Interviewer: The target is a PaREP1-like protein from Thermoproteaceae: MELKKPWIDLDGYINTRSKEALYEAELALDFLRQGLIRNAAGKAFQAWKAVLALLAAKEEERIRGKYPGEKRLKTGKKIAEAYWIIAFMPTTRLREVARLLAESIGMEVYFATEIALSLHEYQYNGPDKELIFSRYRTDEEAARDISLIINLVRKYSQ

The starting design is a 93-residue minibinder: SEEEIERKLELELVKKSIKRLKEIKKNYKDPEKRRMALYFFDQDVEKAVKNIGLEDEMSEINYIANEVSGIKSDEAGIENAIKNFEELKKALE

The two are predicted to dock like this:
């Protein structure tokens, strides 16, 4: 399934991102069932990122208000920066986007984003008893938050 | 210049990504094993982008890797990812 470009077909983009988010959440659940908790965290993070992308697309005017400029793609094509954010959803921008979306949708979106970012960190670093490289002391603590993110993905992808 | 260094780092990552995707397509015919190989590919690409420190500039690379590791993990999806990386390679050369 090809992901629609939001600057070409915004409604198609939203629909595809919704399907992607649910698919990634099911992969996260499959990894949990296999005991592959770090892999599950990675997929839960990607699922939530897809949710933020579809929500940002639905809130296009709000995103344009925050990001009113333009971006030049590697091919030389210029697009609105808002569409660049919606399309690529860079990890460095997730907190800012989530705060902006929370103004309309509610703070649960921001809190979920902070949890998802903690899971992303855990994906790479694993559990850390001293909480230096990860916010999770054990795989079991991370697994509980993975399950929470899966449920929130299902909630916001509908 | 700094821009030339960044372009070369991005180009090198794109070349490595093309090579690895061709290897995955050739060697991983089983859908479950292929999905796992693409998961590690995506993880490795994202880690490389983070280590370089150019996450915004390399967002297109991350996007392609994310896409092929998820919903587009079949052989057609890998071919499309290779095509997209080849287009980036041409733009960076």
């Amino acid at each position: 399934m090809e992901l629609k470009k939001p600057w070409i077909d915004l409604d198609g983009y939203i629909n595809t991102r919704s399907k992607e988010a649910l698919y990634e959440a099911e992969l996260a659940l499959d990894f949990l069932r296999q005991g592959l908790i770090r892999n599950a965290a990675g997929k839960a993070f990607q699922a939530w990122k897809a949710v933020l992308a579809l929500l940002a697309a639905k809130e296009e005017e709000r995103i344009r208000g925050k990001y009113p400029g333009e971006k030049r793609l590697k091919t030389g094509k210029k697009i609105a920066e808002a569409y660049w954010i919606i399309a690529f959803m860079p990890t460095t921008r997730l907190r800012e986007v989530a705060r902006l979306l929370a103004e309309s949708i509610g703070m649960e979106v921001y809190f979920a984003t902070e949890i998802a970012l903690s899971l992303h960190e855990y994906q790479y670093n694993g559990p850390d008893k001293e909480l230096i490289f990860s916010r999770y002391r054990t795989d079991e603590e991370a697994a509980r938050d993975i399950s929470l993110i899966i449920n929130l993905v299902r909630k916001y992808s509908q | 210049s700094e821009e030339e260094i960044e372009r070369k780092l991005e180009l090198e990552l794109v070349k490595k990504s093309i090579k690895r995707l061709k290897e995955i397509k050739k060697n991983y015919k089983d859908p479950e094993k292929r999905r796992m190989a693409l998961y590690f590919f995506d993880q490795d690409v994202e880690k490389a982008v983070k280590n370089i420190g150019l996450e915004d500039e390399m967002s297109e690379i991350n996007y392609i890797a994310n896409e092929v590791s998820g919903i587009k993990s079949d052989e057609a999806g890998i071919e499309n990812a290779i095509k997209n990386f080849e287009e980036l390679k041409k733009a960076l050369e």

Where do they meet?

Designer: Mainly along the binder's second and third helices. Helix 2 lies against the target's Phe31, His120 and Tyr124, while helix 3 and the preceding loop reach its Leu3, Lys74, Trp84, Phe88 and Arg93. Every structure and binding effect here is computed, not measured. Each trial mutates the parent sequence, meaning the best binder so far.

Interviewer: Would alanine in place of Ser59 change binding?

Designer: Yes, it is predicted to be far stronger, so alanine joins the parent sequence. On helix 3, serine only grazes the target's Trp84, Phe88 and Pro90, whereas alanine settles against Trp84. That nonpolar patch probably prefers a methyl group to a hydroxyl. Hydrogen bonds also appear elsewhere, to the target's Gln123 and Thr91.

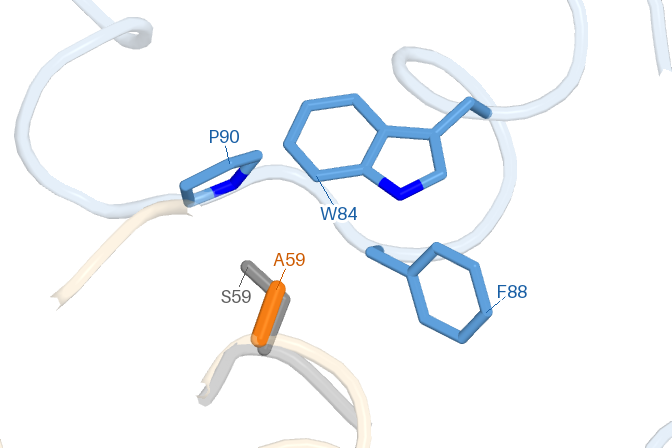
Alanine (orange) in place of Ser59 (gray), with the target's Trp84, Phe88 and Pro90 in blue. Here and below, any dashes link polar atoms that lie close in one sampled model; the text goes by what most predictions agree on, which may be fewer bonds.

Interviewer: Would glutamate in place of Pro31 make binding weaker or stronger?

Designer: Much weaker, the prediction says. Proline has no stable target contact, yet the variant cannot be placed reliably. Contacts don't explain this; proline may help shape helix 2.

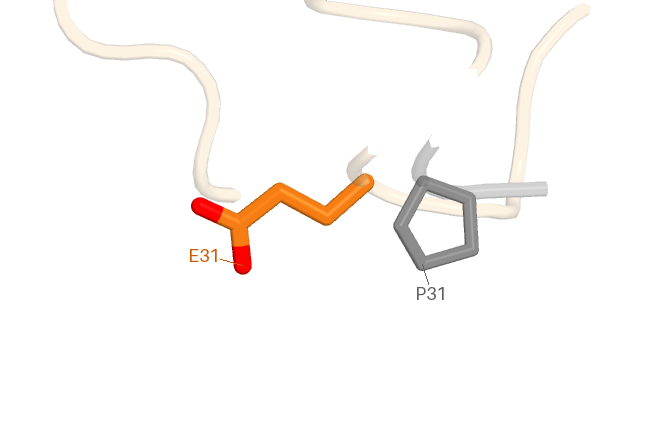
Glutamate in place of Pro31, overlaid on the parent's pose.

Interviewer: Arginine in place of Glu10 would impair recognition of the target. True?

Designer: True, predicted recognition suffers. Glutamate on helix 1 forms a salt bridge with the target's Lys74, while arginine finds no lasting partner, plausibly because like charges repel. The new hydrogen bonds to the target's Gln123 and Thr91 also disappear.

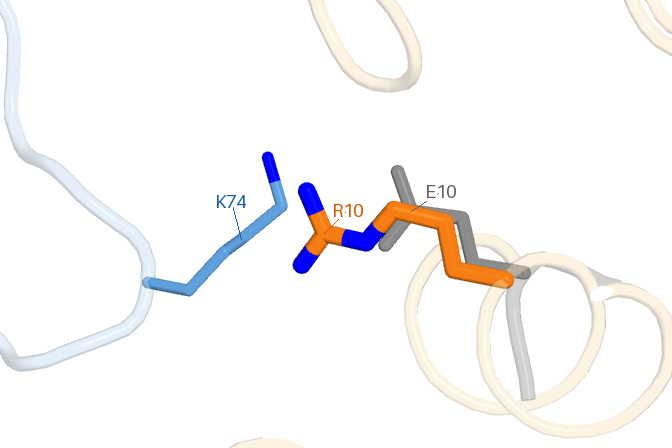
Arginine in place of Glu10, with the target's Lys74.

Interviewer: Do tyrosine in place of Glu60 and tryptophan in place of Leu88 strengthen binding?

Designer: No, modelled binding gets far weaker. The original residues, on helices 3 and 4, both rest against the target's Lys74, and glutamate hydrogen-bonds to its backbone. The variant has no dependable pose. Large rings may crowd this spot, but neither mutation can be blamed alone.

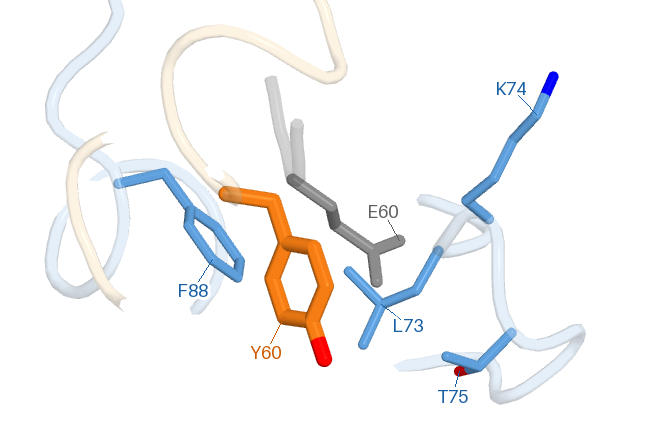
Tyrosine in place of Glu60, with the target's Leu73, Lys74, Thr75 and Phe88.

Interviewer: Would isoleucine in place of Ala59, with aspartate in place of Leu88, alter binding?

Designer: Yes, it is expected to be much weaker. In the parent, alanine meets the target's Trp84 and leucine its Lys74; the variant's placement is uncertain. Isoleucine could be too bulky, aspartate could spoil leucine's packing, or both.

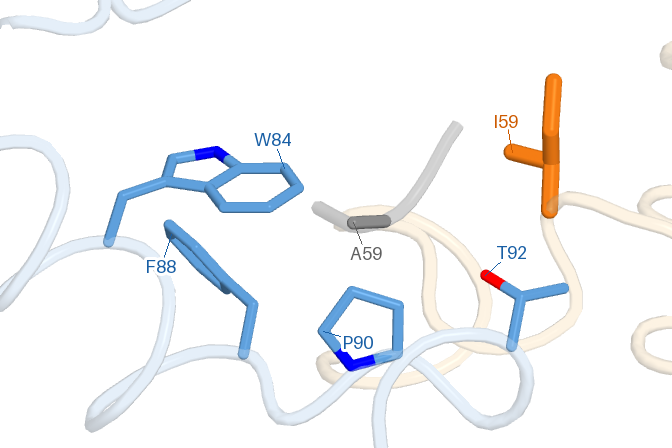
Isoleucine in place of Ala59, overlaid on the parent's pose, with the target's Trp84, Phe88 and Pro90.

Interviewer: With threonine in place of Asp56 and leucine in place of Ile71, is binding weaker or stronger?

Designer: Far weaker, by prediction. These loop positions still touch the target's Trp84 and Tyr23 respectively, but neutral threonine loses the salt bridge to its Arg93. That is a plausible cause, though the trial doesn't separate the mutations.

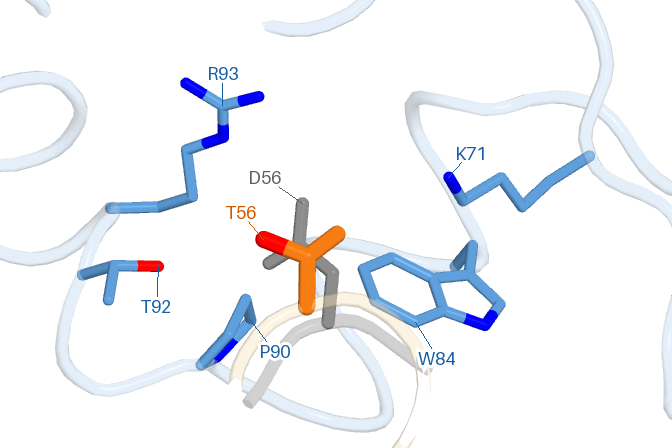
Threonine in place of Asp56, with the target's Trp84, Thr92 and Arg93.

Interviewer: Lysine in place of Glu46 would impair recognition. True?

Designer: True, and severely in the model. From helix 2, glutamate hydrogen-bonds to the target's Thr91, His120 and Tyr124. Lysine merely brushes the target's Gln46 and Tyr124, suggesting that this polar cluster needs a hydrogen-bond acceptor.

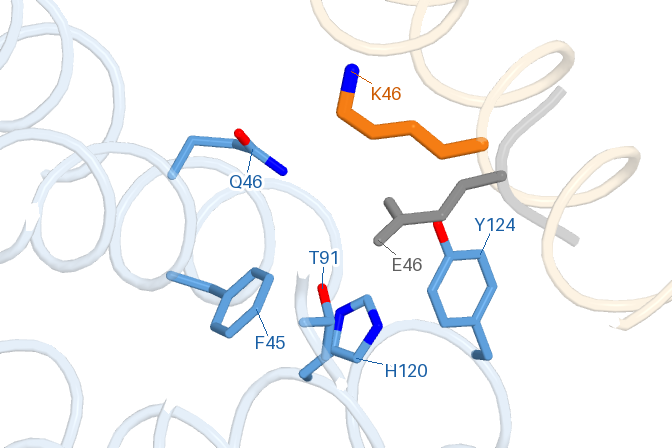
Lysine in place of Glu46, with the target's Thr91, His120 and Tyr124.

Interviewer: Does phenylalanine in place of Glu67 strengthen binding?

Designer: Yes, predicted binding strengthens, and the mutation is kept. Glutamate on helix 3 hardly reaches the target's Leu3, whereas the ring lies against its Met1, Glu2, Leu3 and Thr16. The added packing probably helps outweigh the hydrogen bonds that the binder's Glu46 loses to the target's Thr91 and His120.

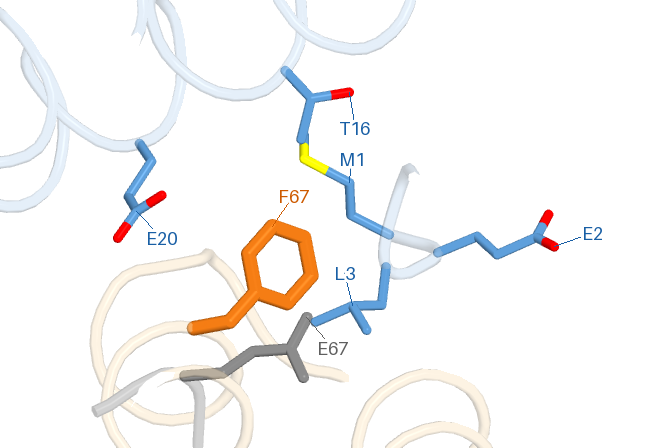
Phenylalanine in place of Glu67, with the target's Met1, Glu2, Leu3 and Thr16.

Interviewer: Would methionine in place of Lys50 and serine in place of Lys72 make any difference?

Designer: Yes, computed binding is much weaker. Methionine on helix 2 keeps lysine's contact with the target's Tyr124, while serine in the loop lets go of the target's Tyr23. These modest changes don't clearly explain so large a drop.

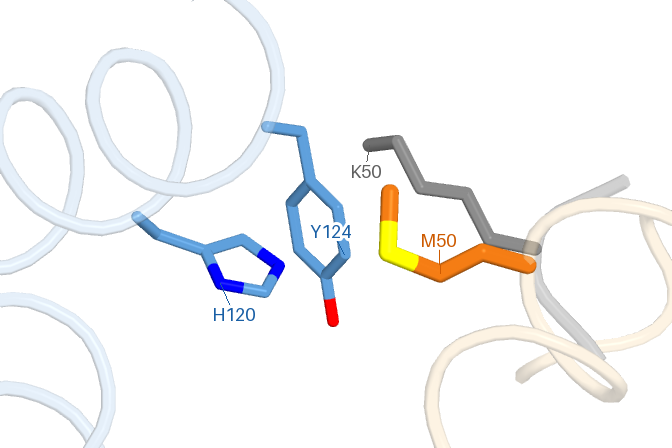
Methionine in place of Lys50, with the target's His120 and Tyr124.

Interviewer: Would histidine in place of Phe67 bind more weakly or more strongly?

Designer: Probably neither; the predictions are roughly equal, and phenylalanine stays. Histidine still touches the target's Leu3 and hydrogen-bonds to its Glu20 and the backbone of its Met1 and Leu3. Polar bonds seem to compensate for lost packing.

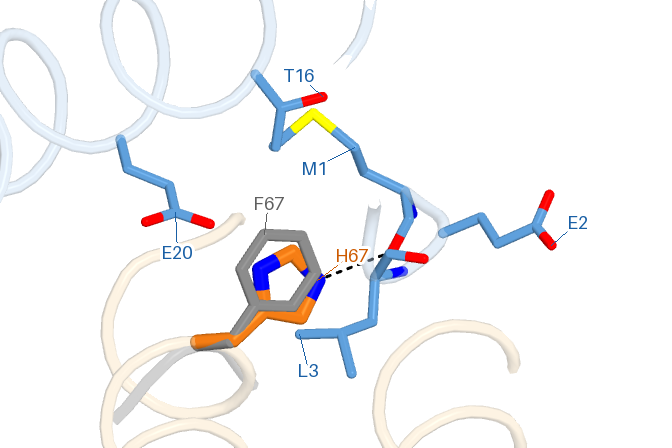
Histidine in place of Phe67, with the target's Met1, Leu3 and Glu20.

Interviewer: Glutamate in place of Asp56 would impair recognition. True?

Designer: True, predicted recognition falls sharply. Aspartate hydrogen-bonds to the target's Thr92 and pairs with its Arg93, while glutamate holds no consistent contact. Since the charge is unchanged, side-chain length appears to matter in this loop.

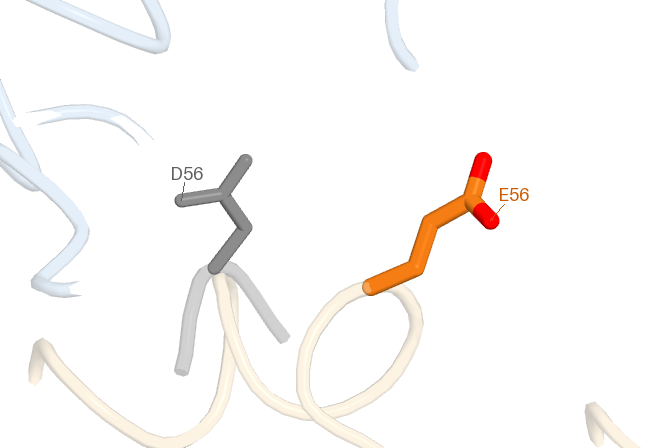
Glutamate in place of Asp56, with the parent overlaid on the variant's pose.

Interviewer: Does leucine in place of Lys47 strengthen binding?

Designer: No, modelled binding stays about the same, so the parent sequence stands. Both side chains lean from helix 2 onto the target's Tyr124, suggesting that this contact relies on their hydrocarbon portions more than on charge.

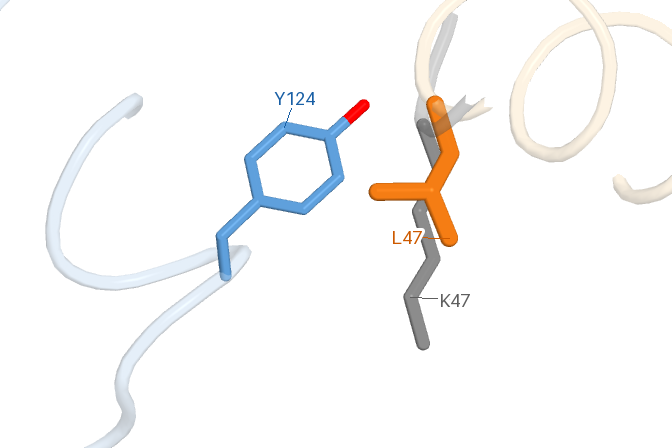
Leucine in place of Lys47, with the target's Tyr124.

Interviewer: Would methionine in place of Glu57, with alanine in place of Tyr63, change binding?

Designer: Yes, it is predicted to be far weaker, with no trustworthy pose. On helix 3, tyrosine nestles against the target's Leu3, Arg17 and Phe88 and hydrogen-bonds to its Lys4 backbone. Glutamate uses its own backbone to bond to the target's Lys74, as methionine also could. Losing the ring is therefore the likelier cause, though it isn't tested alone.

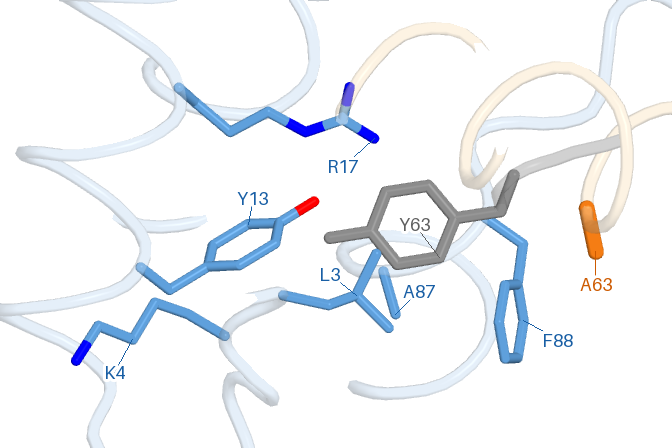
Alanine in place of Tyr63, overlaid on the parent's pose, with the target's Leu3, Lys4, Arg17 and Phe88.

Interviewer: Would glutamine in place of Asn80 and aspartate in place of Asn84 give weaker or stronger binding?

Designer: Much weaker is the expectation. On helix 4, Asn80 touches the target's Glu2 and hydrogen-bonds to its Leu3 backbone, while Asn84 skims its Leu3 and Lys5. The variant finds no convincing placement. Either added length or added charge might be responsible.

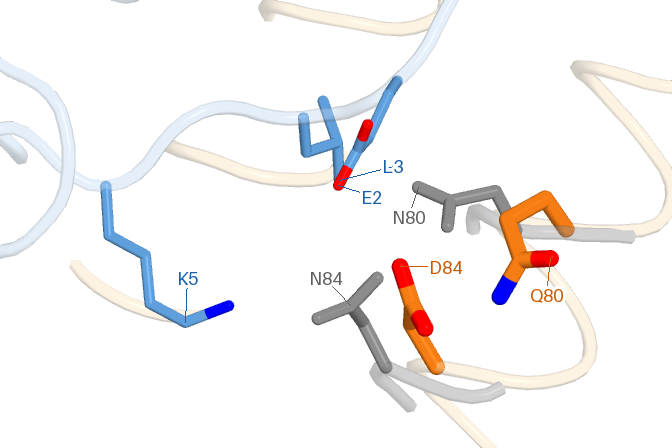
Glutamine in place of Asn80 and aspartate in place of Asn84, with the target's Glu2, Leu3 and Lys5.

Interviewer: Arginine in place of Lys47, with glycine in place of Lys72, would impair recognition. True?

Designer: Not true; predicted recognition improves, and both enter the parent sequence. Arginine stays against the target's Tyr124, glycine gives up its Tyr23, and hydrogen bonds form elsewhere to its Gln123 and His120. Neither mutation earns sole credit, but the binder's Lys72 contact looks dispensable.

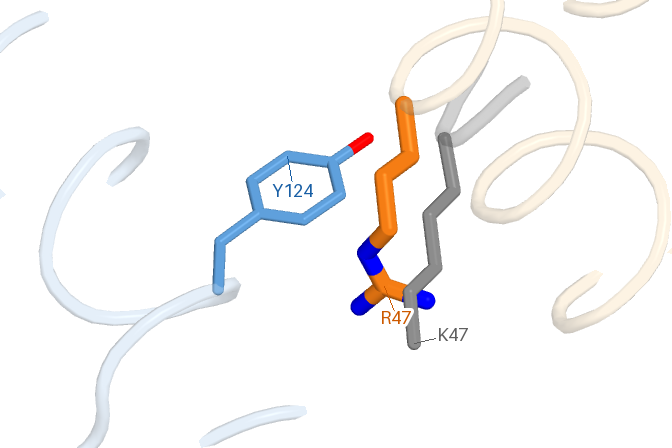
Arginine in place of Lys47, with the target's Tyr124.

Interviewer: Do tyrosine in place of Met36 and phenylalanine in place of Gln43 strengthen binding?

Designer: No, computed binding gets far weaker. On helix 2, tyrosine loses methionine's contact with the target's Phe31, although phenylalanine keeps the target's Tyr124 and adds its Gln123. The binder's Asn80 also loses its contacts, so one or both rings may shift the fit.

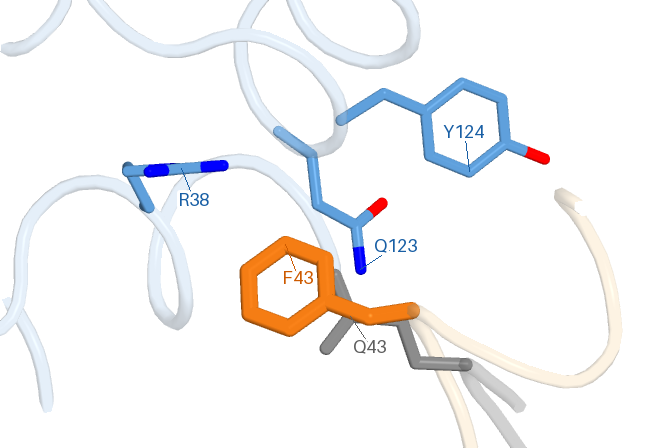
Phenylalanine in place of Gln43, with the target's Arg38, Gln123 and Tyr124.

Interviewer: Which design is best overall?

Designer: The one with arginine in place of Lys47, alanine in place of Ser59, phenylalanine in place of Glu67 and glycine in place of Lys72: SEEEIERKLELELVKKSIKRLKEIKKNYKDPEKRRMALYFFDQDVERAVKNIGLEDEMAEINYIANFVSGIGSDEAGIENAIKNFEELKKALE

Its interface is confidently modelled, and its predicted binding is far better than the starting design's.

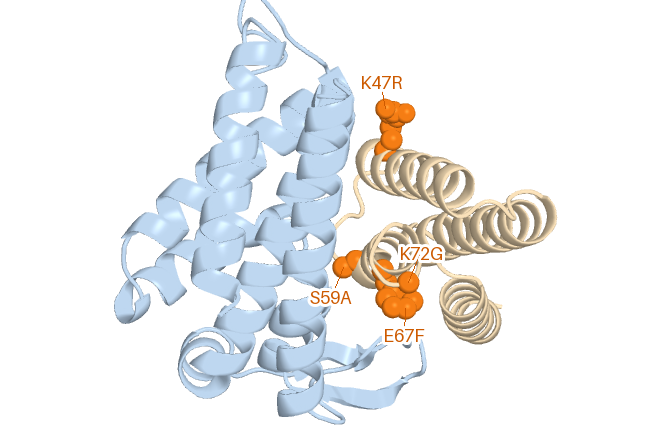
The final complex, target pale blue and binder pale orange, with mutated side chains as orange spheres.

Interviewer: What does this target want from a binder?

Designer: The predictions favor two well-placed acids: the binder's Glu46 facing the target's His120 and Tyr124, and its short Asp56 facing the target's Thr92 and Arg93. The binder's Glu10 adds a salt bridge to the target's Lys74.

For packing, they favor a small nonpolar residue at binder position 59, beside the target's Phe88 and Pro90, and phenylalanine or histidine at 67, against the target's N-terminus. Binder position 47 accepts several side chains that can lie on the target's Tyr124.

They argue against reversing the charge at binder positions 10 or 46, lengthening Asp56, or putting glutamate at 31. Paired mutations suggest, less firmly, keeping the binder's Met36, Lys50, Tyr63 and Asn80, and avoiding large rings around the target's Lys74.